# A nanobody at the pocket of a peptidylprolyl isomerase

The surface this nanobody covers on its target, a eukaryotic peptidylprolyl isomerase, is a pocket of aromatic and aliphatic side chains, bordered by loops, strands and a few charged residues. All structures and outcomes here come from computer models, and none has been checked in the laboratory.

Target sequence: MGVQVEVVEAGGGTRKPKHGEVVHCHYTGRLEDGTVFDSSVSRGKPLTFLIGIGAVIKGWDEGIAQMSLGSKAKLTCSPDYGYGDEGAPPAIPPGAVLIFDVELLQIGDEKAAKSKSSCAIQ

Starting nanobody: QVQLVESGGGLVQAGGSLRLSCAASRSLGLKYDIGWYRQAPGKQRELVADITVVGITDYADSVKGRFTIARDNAKNTAYLQMNSLKPEDTAVYYCNAKRPLYIDDQLWGQGTQVTVSS

The predicted pose of the binder on its target:
């Protein structure tokens, strides 16, 4: 019921997306049996959307809002927080629970921390 | 149902320009990314350019520097400005609207023919 958010790797701070903000993320989506149905990582291009406005499934709107910038989390979405009893054929069967590995890369213009720059004396 | 209608195709000589338009029958809101795809005879449909709800653009390598995608959310319209056209740009060009997750339903236009003569 709803979305469970299990943080796998903490980000560098406490910044979380607010309603209506632009977020950029990488994800891999799986069915309960482990079948990958979609991944932005394989496409090499992060997904960008406005959070909290229903542009994405409810599990993402509510689940990603709980993530800190730079974190990685596993989101487990019940069907009513995913694609419901109808699913999204052919990839998503009716009534599917969806499991996403999500990395929150950017909120607005604020990007997640990266490896040290050559200007480490700063 | 939201319908996408392309216009602006036609016959043009190599080196010329065309501007394609994609009009949505009603507002897409801030929920859809817009893309242009093309399909030449006997080839797979390929992405040409896309633009996110916030104006982040991406282009196929074959069109970078020559094509520009833009959107006007108030007019429910997206545009593809095609400059320095080459015969290999000849194709049917399709407008596409999709929600951020690619497994969501997509909206497709009927296509507009672009023919570039040498």
């Amino acid at each position: 019921m709803g979305v469970q958010v299990e943080v796998v790797e903490a980000g560098g701070g406490t910044r979380k997306p607010k309603h209506g903000e632009v977020v950029h993320c990488h994800y891999t989506g799986r069915l309960e049996d482990g079948t990958v149905f979609d991944s932005s990582v394989s496409r090499g291009k992060p997904l960008t959307f406005l959070i909290g406005i229903g542009a994405v499934i409810k599990g993402w709107d509510e689940g990603i809002a709980q993530m800190s910038l730079g974190s990685k989390a596993k989101l487990t979405c019940s069907p009513d927080y995913g694609y419901g009893d109808e699913g999204a054929p052919p990839a998503i069967p009716p009534g599917a629970v969806l499991i996403f590995d999500v990395e929150l890369l950017q909120i607005g213009d604020e990007k997640a921390a990266k490896s040290k720059s050559s200007c480490a004396i700063q | 149902q939201v319908q996408l209608v392309e216009s602006g195709g036609g016959l043009v000589q190599a080196g010329g320009s065309l501007r394609l338009s994609c009009a949505a029958s009603r507002s897409l809101g801030l929920k859809y990314d817009i893309g242009w795809y093309r399909q030449a005879p006997g080839k797979q449909r390929e992405l040409v350019a896309d633009i996110t709800v916030v104006g982040i653009t991406d282009y196929a390598d074959s069109v970078k520097g020559r094509f520009t995608i833009a959107r006007d959310n108030a007019k429910n319209t997206a545009y593809l400005q095609m400059n320095s056209l080459k015969p290999e740009d000849t194709a049917v060009y399709y407008c596409n609207a999709k929600r951020p997750l690619y497994i969501d339903d997509q909206l497709w236009g009927q296509g507009t023919q672009v023919t570039v003569s040498s």

Numbering runs sequentially along each chain, without an antibody scheme. At the outset, the binder's CDR3 loop occupies the pocket, CDR1 lies against target L50 and I53 to A55, and CDR2 reaches target V22, K45 and L50. Mutations are always in the binder, and each candidate is compared with the parent sequence, the best design so far.

## CDR3 and CDR1 around the pocket

What does Y102->R do in CDR3?

The candidate is predicted to bind better and becomes the parent sequence. Tyrosine rests against target R43, whereas arginine lies along target V56 and I57. Binder L101 gains a backbone hydrogen bond to target Y83, and binder I103 reaches target A88, although binder P100 leaves target A55. The benefit may come from the whole loop settling differently.

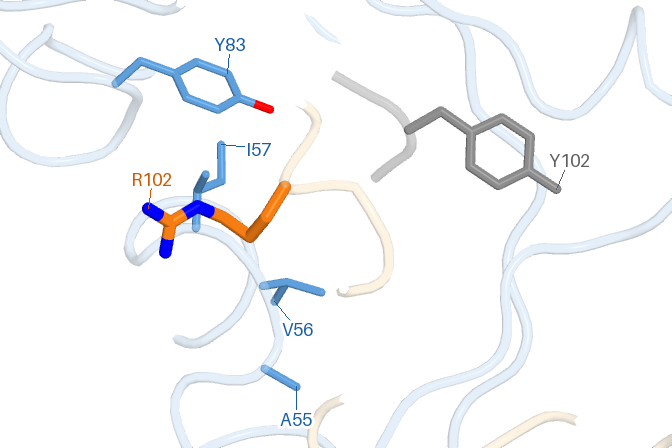
Y102->R near target A55, V56, I57 and Y83, with the old side chain gray, the new one orange and target residues blue. The close-ups each come from a single predicted structure, whose polar contacts are dashed; only those that persist from model to model count as bonds in the text.

How does the charge reversal K31->E in CDR1 fare?

It is predicted to bind far worse. Lysine lies across target I53, G54 and A55, and with glutamate the binder cannot be placed reliably. A shorter, negative side chain may be a poor partner for that loop's backbone carbonyls.

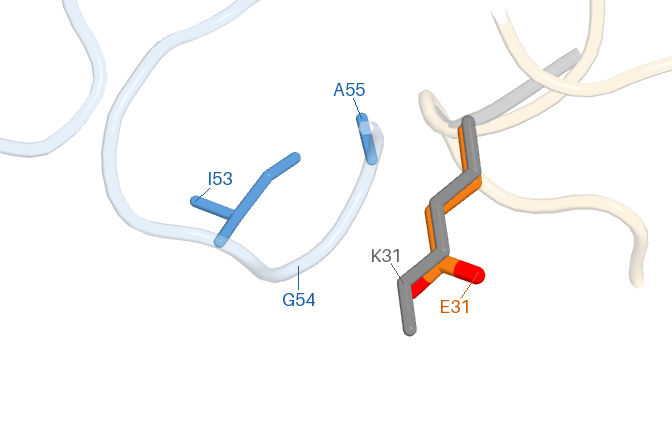
K31->E beside target I53, G54 and A55.

What follows from K31->G + D33->E + I103->R?

Predicted binding is much worse, with no dependable model of the complex. Glycine removes the side chain covering target I53 to A55, and arginine brings charge where isoleucine meets target Y83, A88 and I92. Binder D33 has no consistent contact to lose. The three effects cannot be separated.

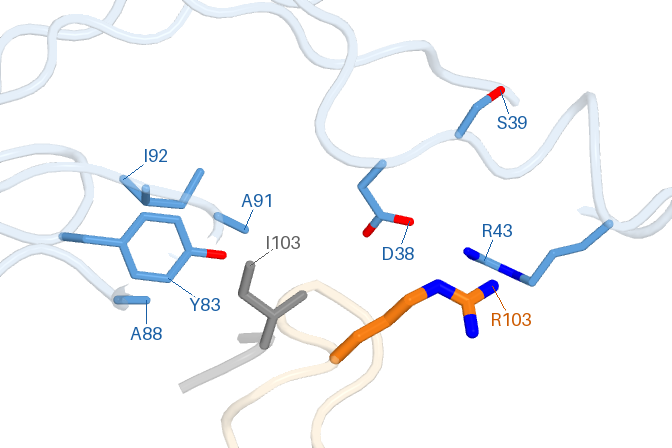
I103->R, overlaid on the parent's pose, near target D38, Y83, A88 and I92.

How does CDR3 respond to R99->V + P100->Y?

This pair is predicted to bind far worse, and its placement is uncertain. In the parent sequence, R99 hydrogen-bonds to the backbone of target G54 and A55, while binder P100 sits against target L47 and F49. Valine's side chain cannot make those bonds, and tyrosine lacks proline's compact rigidity, so either could be responsible.

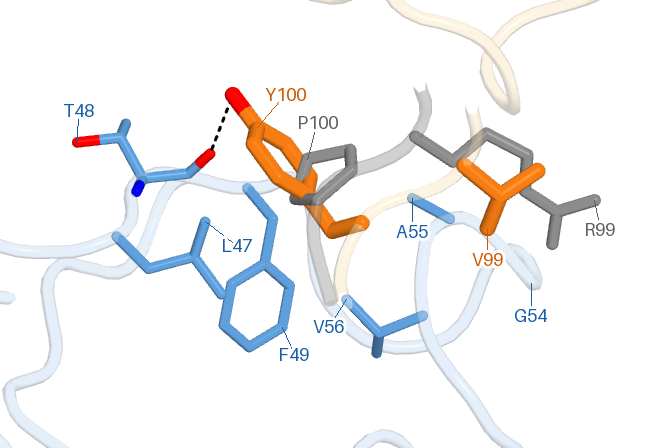
R99->V + P100->Y near target L47, F49, G54 and A55.

What about K31->I + R99->S + D104->A?

Much worse binding is predicted, and no clear arrangement emerges. Both long, basic side chains on the target's I53 to A55 loop are replaced, as is the aspartate against target Y83. Losing hold of that loop is a plausible cause, though no mutation is isolated.

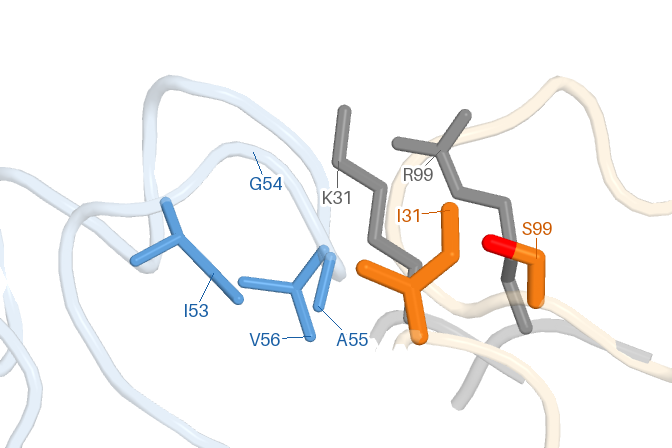
K31->I + R99->S, overlaid on the parent's pose, beside target I53 to V56.

What is the effect of K31->R?

The candidate is predicted to bind about as well as the parent sequence, which keeps its lysine. Arginine covers the same target residues, I53, G54 and A55, suggesting that either long, positive side chain suits this spot.

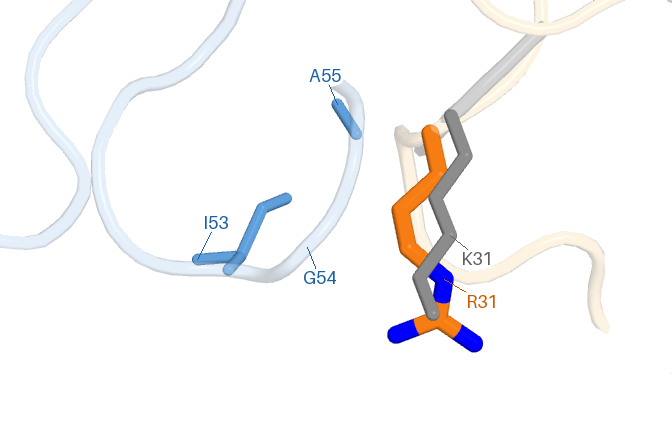
K31->R beside target I53, G54 and A55.

How does D104->L compare?

Predicted binding is essentially unchanged, and the mutation is not kept. Aspartate leans on target Y83, while leucine only grazes target A88 and P89. Binder R99 loses its hydrogen bond to target A55, and binder R102 leaves target V56 and I57. The contacts do not explain why these losses cost so little.

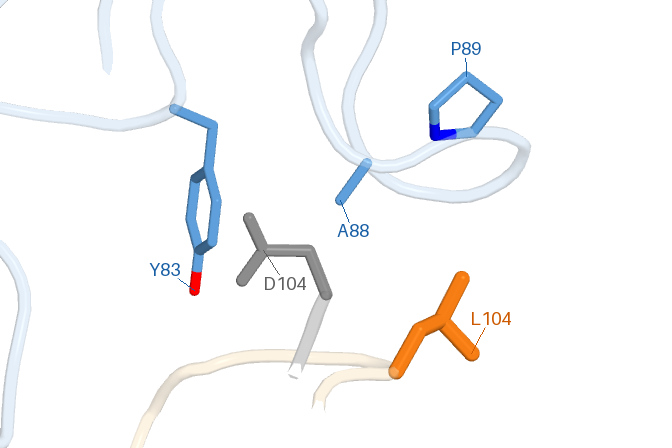
D104->L near target Y83, A88 and P89.

What does L101->A do inside the pocket?

The alanine version is predicted to bind worse. Leucine touches target Y27, L47, V56, I57, W60 and F100, of which alanine retains only Y27, L47 and W60. The backbone hydrogen bond to target Y83 survives, but the bond from binder R99 to target A55 goes. A lone methyl group probably leaves this hydrophobic cavity underfilled.

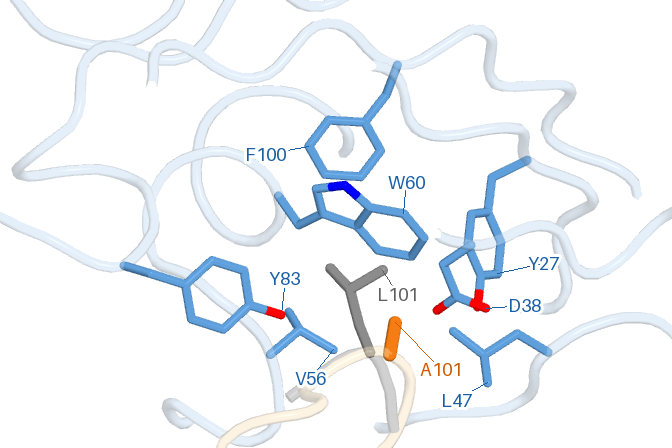
L101->A among target Y27, L47, V56, W60 and F100.

## The flanking strands and the pocket's rim

What happens with I56->Y in CDR2?

The nanobody is predicted to bind worse. Isoleucine just brushes target H24 and T48, and tyrosine makes fuller contact with both. Added contact is evidently no guarantee of improvement, and the cause of the decline is unclear.

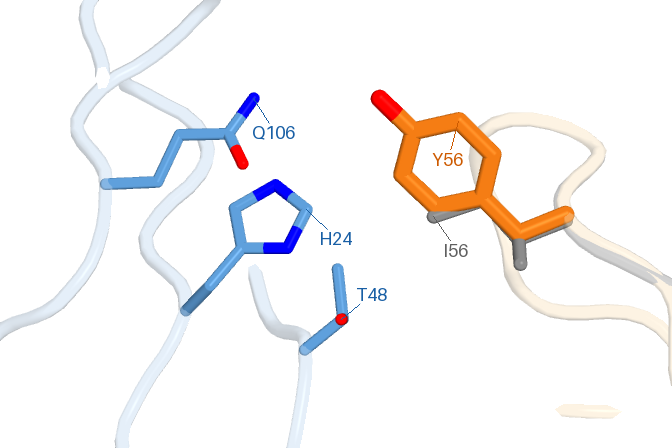
I56->Y near target H24, T48 and Q106.

Where does K31->R + I34->M + I103->F lead?

This candidate is predicted to bind better, and all three mutations carry forward. Binder R31 adds a hydrogen bond to the backbone of target I53, while position 34 still has no regular contact. Phenylalanine keeps target Y83 and I92 and adds F37 and D38, giving up A88 and a backbone hydrogen bond to Y83. Binder I56 also settles against target T48. An aromatic ring plausibly suits this aromatic wall, but although K31->R alone changes little, the credit cannot go to any one mutation.

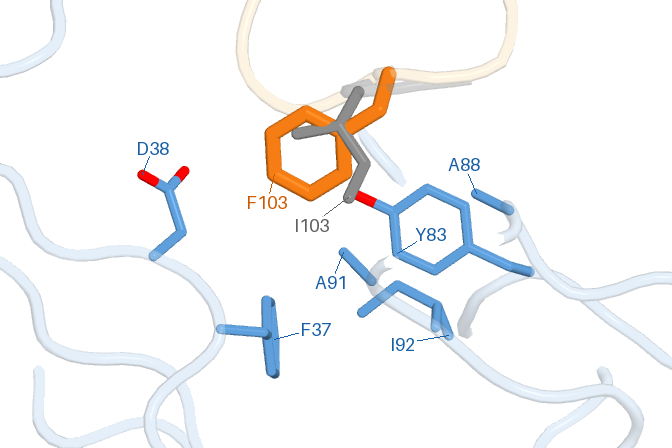
I103->F among target F37, D38, Y83 and I92.

What comes of L30->R + P100->T + D104->E?

It is predicted to bind far worse, leaving no trustworthy structure to inspect. In the parent sequence these positions meet, respectively, target L50, the L47 and F49 pair, and Y83. More polar side chains on hydrophobic patches, or the loss of proline's constraint, may be to blame.

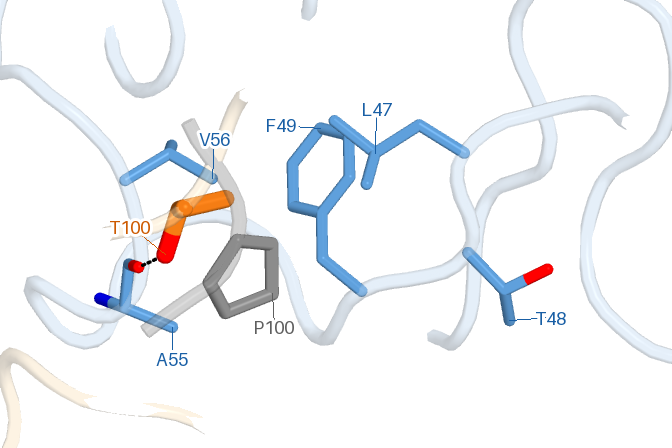
P100->T near target L47, F49 and A55.

How does V54->I + D58->Y in CDR2 turn out?

Worse binding is predicted. Isoleucine keeps valine's contact with target V22 and adds T48, but binder I56 loses its own contact there. Position 58 only skims target K45 with either side chain. Removing a negative charge near that lysine might matter, though the two mutations are not tried separately.

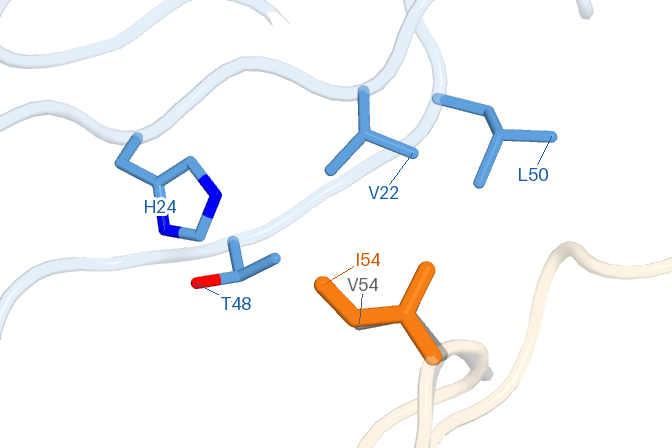
V54->I near target V22, H24, T48 and L50.

## CDR3 and the pocket lining

What does T57->V + D104->L bring?

The pair is predicted to bind better and enters the parent sequence. Position 57 loses a faint contact with target K45. Leucine keeps aspartate's contact with target Y83 and adds the hydrophobic V56 and I57. Binder R102 forms a salt bridge with target D38, despite nearing the positive target R43. Binder R99 and L101 lose their hydrogen bonds to target A55 and Y83, respectively, and L101 leaves target F100. Since D104->L alone is neutral in an earlier parent, any benefit from it seems to depend on the surrounding sequence.

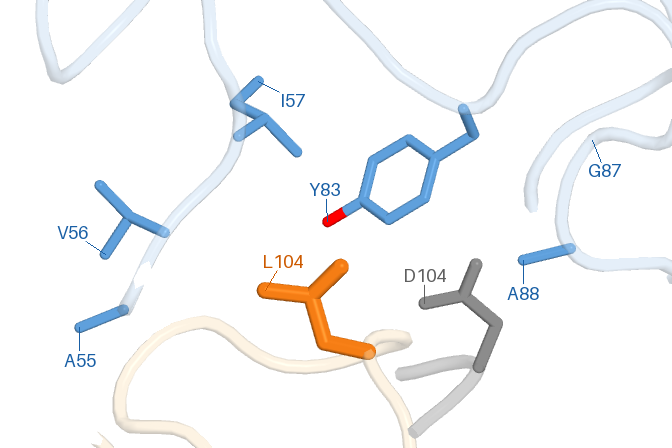
D104->L near target V56, I57 and Y83.

What results from R99->Y + P100->Y + L101->W?

This combination is predicted to bind much worse and has no convincing fit. It replaces the arginine bonded to target G54, the proline against target L47, F49 and A55, and the leucine in the pocket. Three consecutive aromatic residues may be too bulky here.

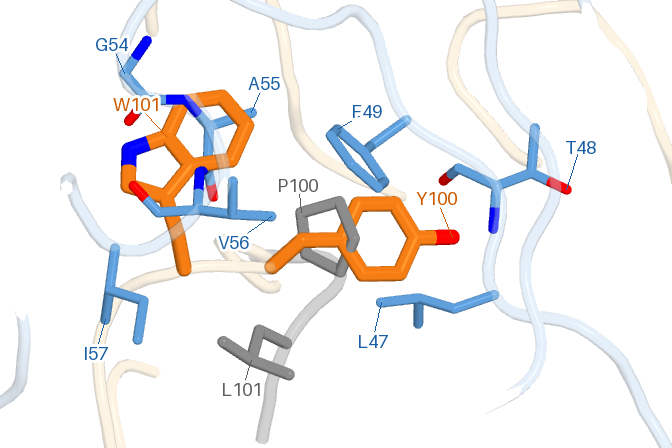
P100->Y + L101->W, overlaid on the parent's pose, near target L47, F49, V56 and I57.

How does T52->N + V57->A + L104->N perform?

The prediction is for worse binding. Binder N52 gains contact with target T48, and position 57 stays off the interface. Binder N104 touches target Y83 and A88 but gives up V56 and I57, and binder R102 loses its salt bridge. These losses may outweigh binder L101 regaining target F100 and the hydrogen bond to Y83.

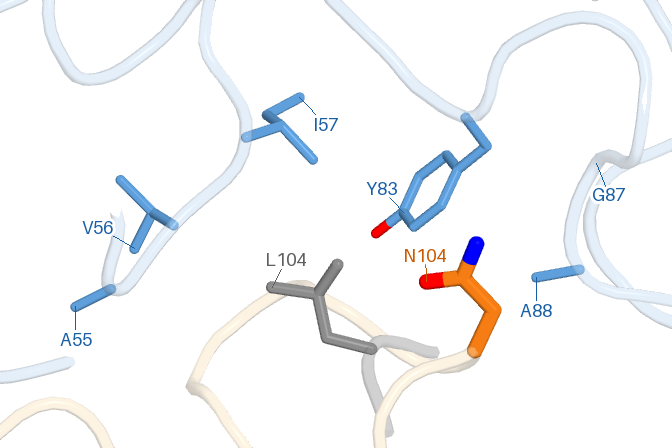
L104->N near target V56, I57, Y83 and A88.

What does L101->F do in the pocket?

With phenylalanine, the nanobody is predicted to bind worse. The ring adds target Y83 and F100 but loses Y27, while binder P100 parts from target L47 and binder F103 from target D38. As alanine also falls short, the pocket seems to prefer leucine's intermediate size and branched shape.

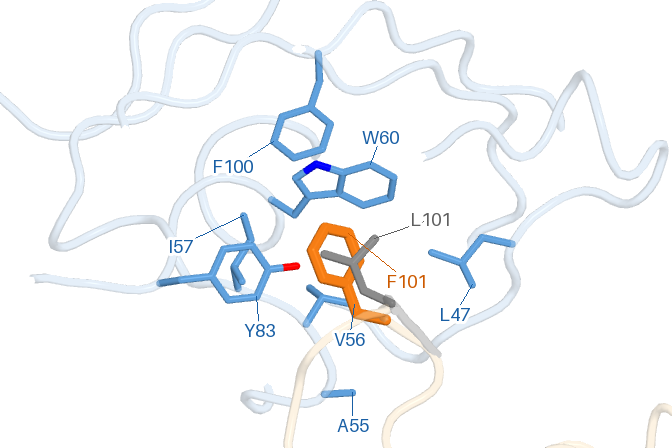
L101->F among target L47, V56, I57, W60, Y83 and F100.

## The interface as a whole

The best design carries K31->R + I34->M + T57->V + Y102->R + I103->F + D104->L and is predicted to bind far better than the starting nanobody, with a confidently modelled interface.

Its sequence: QVQLVESGGGLVQAGGSLRLSCAASRSLGLRYDMGWYRQAPGKQRELVADITVVGIVDYADSVKGRFTIARDNAKNTAYLQMNSLKPEDTAVYYCNAKRPLRFLDQLWGQGTQVTVSS

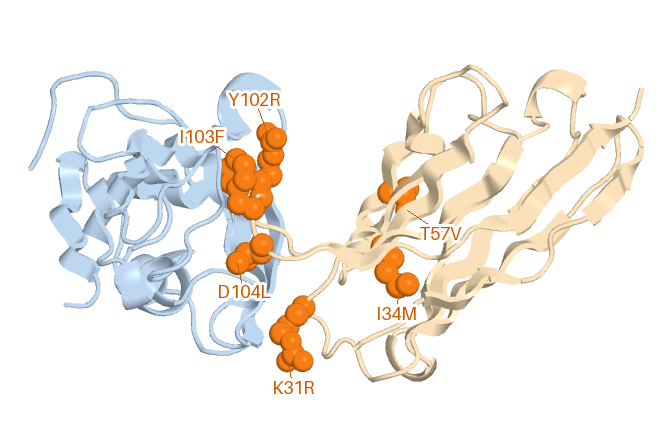
The final complex, with the target pale blue, the binder pale orange and side chains that differ from the start as orange spheres.

The predictions favor a CDR3 that fits the pocket closely: P100 against target L47 and F49, a medium-sized hydrophobic L101 reaching target Y27 and W60, and R102, which ends up paired with target D38. An aromatic F103 beside target F37 and an aliphatic L104 on target V56 and I57 complete the fit, though both are favored only in combination with other mutations.

At the rim, the favored designs keep long, basic side chains at binder positions 31 and 99 along the target's I53 to A55 loop. Hydrophobic binder residues L30, V53 and V54 cover target L50 and V22, and binder D58 pairs with target K45. In the binder, the predictions argue against a negative charge at 31, a much smaller or larger residue at 101, the bulkier CDR2 variants tried, and combinations that replace R99 or P100.